Designing a minibinder against a bacterial thioredoxin domain-containing protein

The starting design is a 68-residue helical minibinder that rests its second and third helices against a bacterial thioredoxin domain-containing protein.

Target sequence: MALMQSTMLTLGTKAPDFSLTDVVSGQNVSLDTFKNKKALLVMFICRHCPYVQHVKEELARIGKDYKDKDIGIVSISSNDPASYPQDAPESLREMAEEEGFTFPLLFDETQAVAKEYTAVCTPDFFLFDKERKLAYRGQLDDSRPGNNFPTDGHDLRNAIDNVLNDESVTDNQKPSSGCSIKWKESN

Starting binder: QSIIEALIRLLERMRPDPPEAQDWAEFLREVMEENGGDLSPEQLQFLVHMVIKFLRRYIRAKLAAEQQ

Here is the predicted structure of the unmutated complex.
């Protein structure tokens, strides 16, 4: 099934660790890379997925709009590239460069990071507070290719701003929808 | 039959290669179901453009692999 909804790490869960290579810079990026940032946004994305393609320009805008804010932003692609070649590191790099992503796009080759996050779809958004406790796991916005809602990041941006301002995040978190993560048979 | 229905059938006939085609077919079906089959010209143009870009990426990758 192409359409999946995010399911749950419990709010308040500590951010699982990661240490992965950015497909653009070739540099290692980890949880520690963002230790001095108040908030941390981890996004699971891919290139082949039409739901990611629908929102990719807003993801790029979020990267630009929050570049000088006290938030770390990182994206992770965990799909099996042997089965889904549009999600291979070279193809992911092309997308990141074409869209002007200001945040790293990491390649989770073993899929261990996706498992630890209990990520289920792309896009899947995990927002952590200053203590790296999960504060928001929900949709980007109400926009779908089939409706007239703008792709403006409304839900995610409000959650980010609340964390940055030491304000509570809504309990009414609507799940993200996207393509299922494409697991290797060994996983 | 609409252009979107024709694209869905094309993507489904491509199975099993590339496997990404199935996700695009199911996505288009979801969009059509949400709209009762009534898309604006702008929505239609956007969806068709997305599918064409996907197919171009697939074709380019396929040709590159055949050239070694």

On the binder's second helix, Glu20 lies against target His48 and Tyr84, Asp23 pairs with target His48 and Lys182, and Trp24 and Phe27 flank target Pro50. The third helix runs past target Gln53, Arg47 and Gln86. All structures and binding effects here are computed estimates that still need testing in the laboratory. Each trial mutates the current lead, initially the starting design.

1. Should we worry about changing alanine 61 to phenylalanine? No, predicted binding improves. Ala61, on the third helix, makes no steady contact, whereas the larger ring reaches target Gln86 and Ser91, probably covering surface that a methyl group cannot. Binder Arg60 also gains a salt bridge to target Glu94. This variant becomes the current lead.

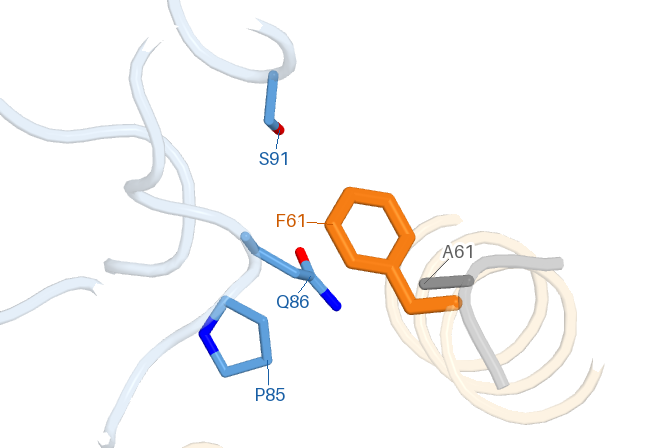
Alanine 61 to phenylalanine beside target Pro85, Gln86 and Ser91, with the old side chain gray, the new one orange and target residues blue. These views use one predicted model apiece and draw its polar contacts as dashes; the text goes by what most predictions agree on, which may be fewer bonds.

2. If we mutate phenylalanine 54 to tryptophan and arginine 60 to asparagine, does binding suffer? Yes, it is predicted to weaken. Trp54 keeps the backbone hydrogen bond to target Gln86 but loses the packing against it. Short, neutral Asn60 gives up the salt bridge to target Glu94. Either loss could be responsible, and the pair is dropped.

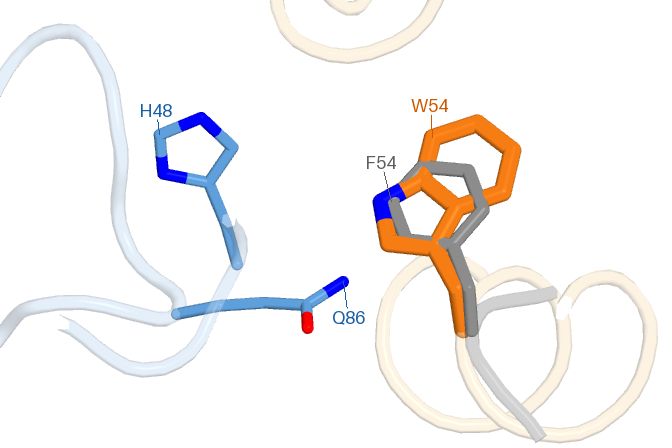
Phenylalanine 54 to tryptophan, with target His48 and Gln86.

3. What happens with phenylalanine 27 to lysine and glutamine 43 to asparagine? Predicted binding falls sharply, and no reliable bound arrangement emerges. In the current lead, Phe27 covers target Pro50, Tyr51 and Pro145, while Gln43 hydrogen-bonds to the backbone of target Asn147. A charge on that nonpolar patch is a plausible cause, though shortening residue 43 may contribute.

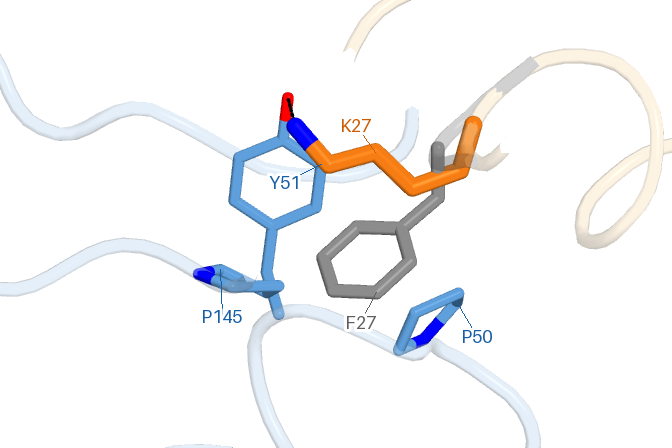
Phenylalanine 27 to lysine, with target Pro50, Tyr51 and Pro145.

4. Where do leucine 47 to aspartate and arginine 57 to glutamate leave the design? Far behind the current lead in predicted binding. Binder Leu47 grazes target Pro145, while aspartate makes no steady contact. Glu57 turns a like-charge encounter with target Arg47 into a salt bridge, but loses its hold on target Gln86 and approaches the negative target Glu98. Binder Met50 also slips off target Pro50. One new salt bridge apparently cannot offset the rest.

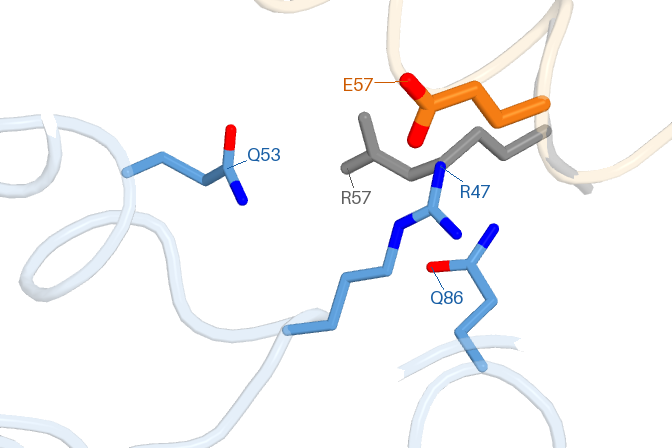
Arginine 57 to glutamate, with target Arg47, Gln53 and Gln86.

5. Is asparagine 35 to histidine a cause for concern? No, modelled binding stays about the same. Histidine, on the second helix, preserves the hydrogen bond to the backbone of target Gly146 and adds packing against Gly146 and Asn147. Elsewhere, binder Phe54 loses its hydrogen bond to target Gln86. With no clear net gain, Asn35 stays.

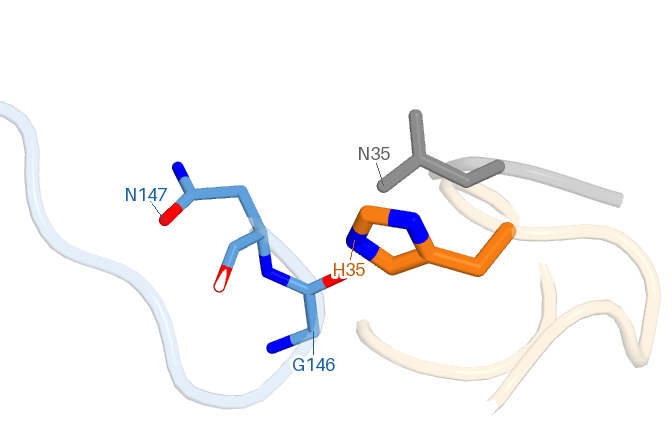
Asparagine 35 to histidine, with target Gly146 and Asn147.

6. Would glutamate 30 to aspartate cost any binding? No, the prediction holds roughly steady. The shorter acid still hydrogen-bonds to target Tyr51 but no longer leans on target Leu3, suggesting that this packing matters little. The current lead keeps Glu30.

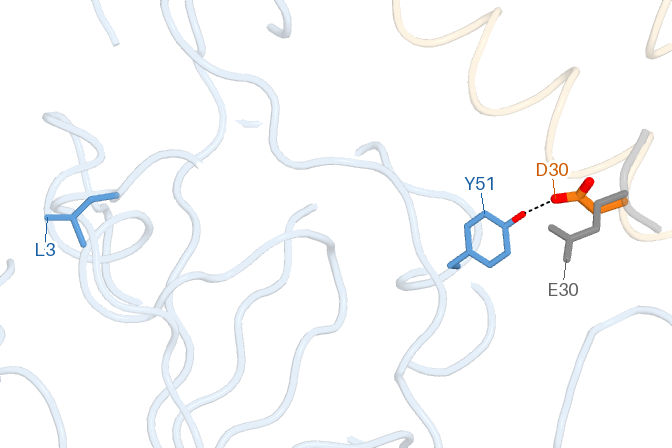
Glutamate 30 to aspartate, with target Leu3 and Tyr51.

7. What comes of glutamate 26 to aspartate with phenylalanine 27 to methionine? Predicted binding is roughly unchanged. Asp26 loses the hydrogen bond to the backbone of target Ala2 and only brushes the target's first two residues. Flexible, nonpolar Met27 covers target Pro50, Tyr51 and Pro145 as phenylalanine does, so a ring seems unnecessary there. The pair is not adopted.

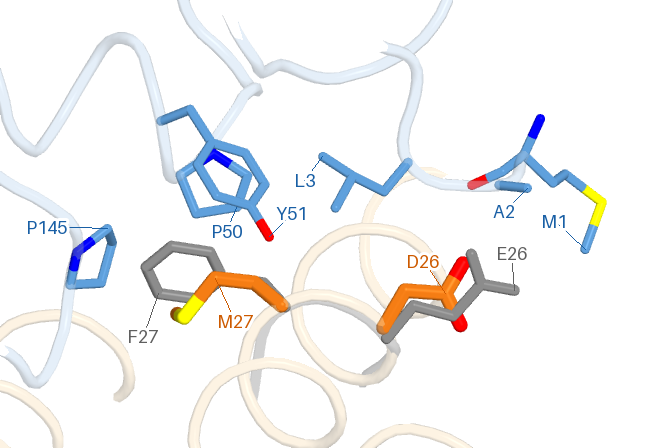
Phenylalanine 27 to methionine and glutamate 26 to aspartate, with target Met1, Ala2, Leu3, Pro50, Tyr51 and Pro145.

8. How does glutamate 20 to glycine with glutamate 26 to arginine compare with the current lead? It is predicted to bind far more weakly, and it sits differently. Glycine gives up the packing against target His48 and Tyr84 and may loosen the helix. Arg26 leaves target Ala2 for Ser83 and Tyr84. These new contacts reflect a displaced binder, and either mutation could drive the shift.

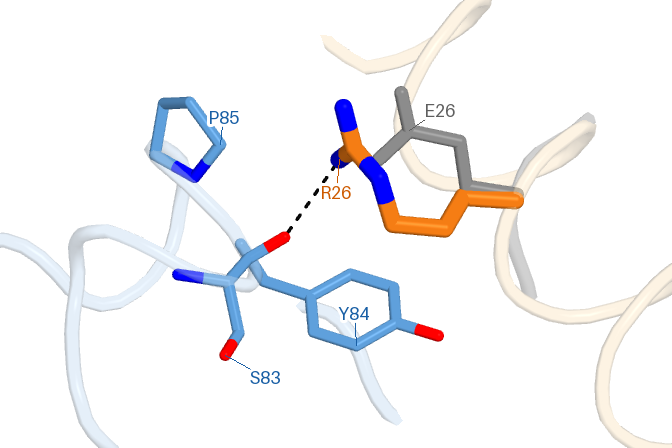
Glutamate 26 to arginine near target Ser83, Tyr84 and Pro85, with the old binder laid onto the new pose.

9. Should we be wary of aspartate 23 to tyrosine with asparagine 35 to tyrosine? Yes, predicted binding drops steeply, leaving no trustworthy pose. Asp23 nestles against target Ala2 and Cys179, hydrogen-bonds to His48 and forms a salt bridge with Lys182. Bulky, neutral tyrosine cannot reproduce that arrangement. Since position 35 accepts histidine at target Gly146, position 23 is the likelier cause, though it is not tested alone.

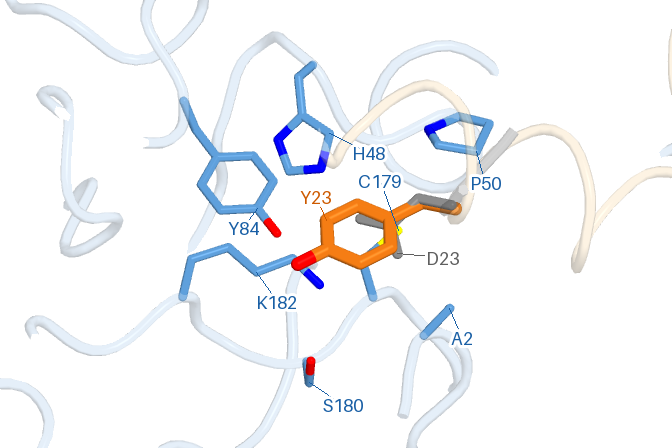
Aspartate 23 to tyrosine laid onto the earlier pose, with target Ala2, His48, Cys179 and Lys182 among the residues drawn.

10. If we make glutamate 26 to histidine and glutamine 43 to histidine, does binding suffer? No, computed binding is about level. His26 trades the hydrogen bond to target Ala2 for added packing on Leu3. His43 moves its hydrogen bond from the backbone of target Asn147 to that of Pro145. Both positions seem adaptable, but the current lead stands.

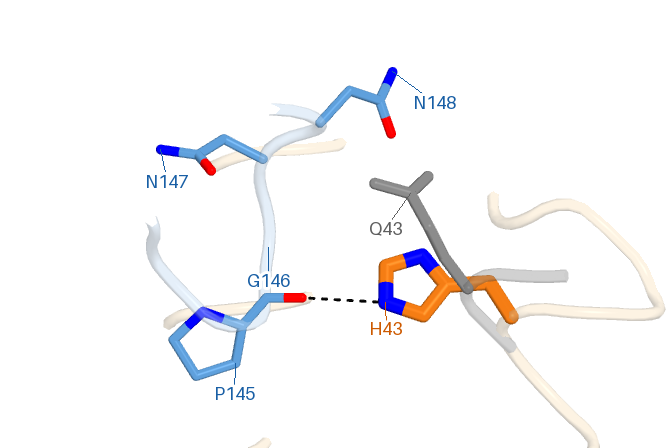
Glutamine 43 to histidine, with target Pro145, Gly146, Asn147 and Asn148.

11. What does glutamate 20 to arginine do? It greatly weakens predicted binding, and the binder finds no dependable placement. This single mutation isolates the importance of Glu20. Together with the glycine variant, it suggests that the site beside target His48 and Tyr84 prefers glutamate's size and negative charge.

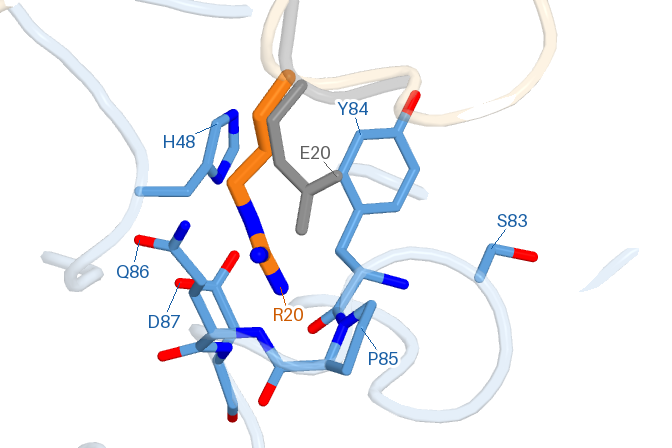
Glutamate 20 to arginine laid onto the earlier pose, with target His48 and Ser83 through Asp87.

12. Where does the variant with glutamate 26 to tryptophan and phenylalanine 61 to valine stand? Behind the current lead in predicted binding. Trp26 lies against target Met1 and Ala2 without the former hydrogen bond. Val61 touches target Pro85 but no longer Gln86 or Ser91. Losing the ring is a reasonable explanation given trial 1, although tryptophan may share the blame.

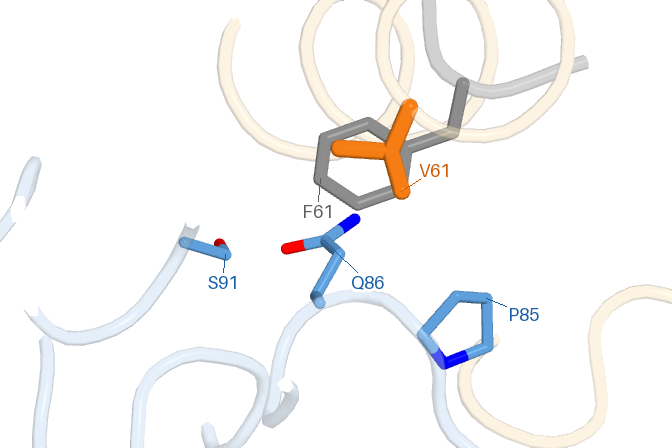
Phenylalanine 61 to valine, with target Pro85, Gln86 and Ser91.

13. Need we worry about phenylalanine 27 to methionine with arginine 57 to leucine? No, binding is predicted to improve. Met27 again covers the patch around target Pro50. Leu57 gives up a hydrogen bond to target Gln86 but still packs against it and Arg47, now without a repelling positive charge. That relief may explain the gain, since the earlier Met27 variant is level, but leucine is not tested alone. Both mutations join the current lead.

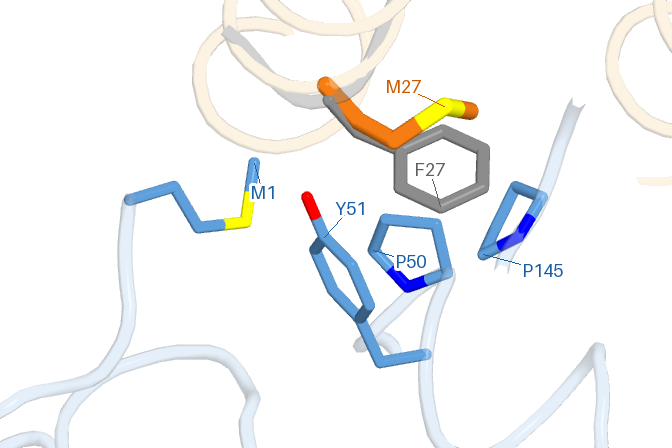
Phenylalanine 27 to methionine, with target Met1, Pro50, Tyr51 and Pro145.

14. Would glutamine 43 to glutamate with tyrosine 58 to threonine harm binding? No, predicted binding improves. Glu43 loses glutamine's hydrogen bond to the backbone of target Gly146 and merely skims Asn147 and Asn148, while binder Asn35 regains its own bond to Gly146. Thr58 hydrogen-bonds to target Gln86, which tyrosine hardly reaches. The smaller hydroxyl-bearing side chain may fit better, though the two effects cannot be separated. Both are carried forward.

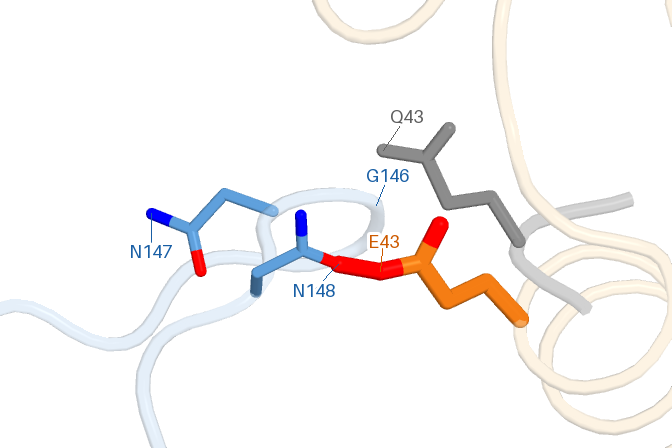
Glutamine 43 to glutamate, with target Gly146, Asn147 and Asn148.

15. What follows from aspartate 23 to glutamine with glutamate 43 to aspartate? Predicted binding becomes much weaker, with no credible pose. Glutamine is longer and lacks the charge that pairs Asp23 with target Lys182. Because Glu43 has little contact to lose, suspicion again falls on position 23. The current lead is retained.

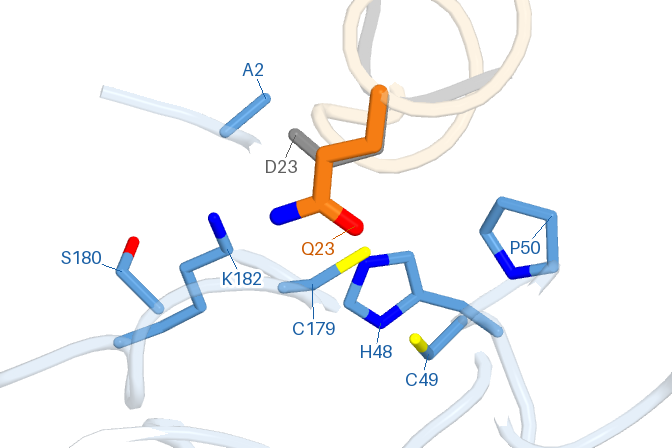
Aspartate 23 to glutamine laid onto the earlier pose, with target Ala2, His48, Cys179 and Lys182 among the residues drawn.

The best design overall comes from trial 14 and carries Met27, Glu43, Leu57, Thr58 and Phe61. Its interface is confidently modelled, and its predicted binding is far better than the starting design's.

Final binder: QSIIEALIRLLERMRPDPPEAQDWAEMLREVMEENGGDLSPEELQFLVHMVIKFLRLTIRFKLAAEQQ

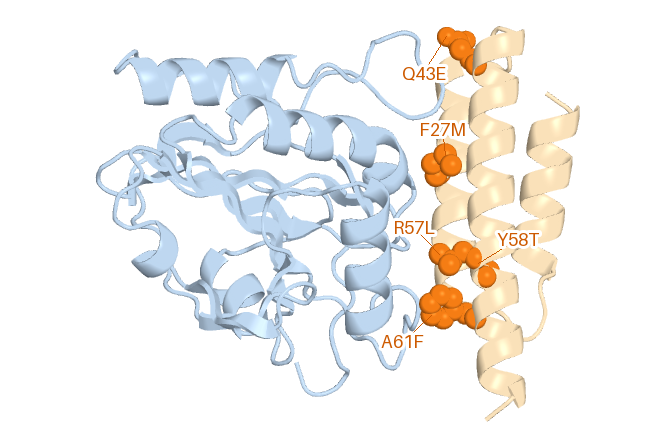
The whole final complex, with the target pale blue, the binder pale orange and side chains that differ from the start as orange spheres.

For this target, the predictions favor two acids on the binder's second helix: Glu20 against target His48 and Tyr84, and Asp23 against target His48 and Lys182. Position 27 suits phenylalanine or methionine over target Pro50, Tyr51 and Pro145, alongside the untested Trp24. On the third helix, they favor a large ring at 61, nonpolar leucine at 57 beside target Arg47, threonine at 58 bonding to target Gln86, and arginine at 60 reaching target Glu94. Binder positions 26, 30, 35 and 43 accept some polar alternatives. The predictions argue most directly against arginine at 20 and, from paired mutations, against replacing Asp23, putting a charge at 27, adding acids at both 47 and 57, or shrinking Phe61.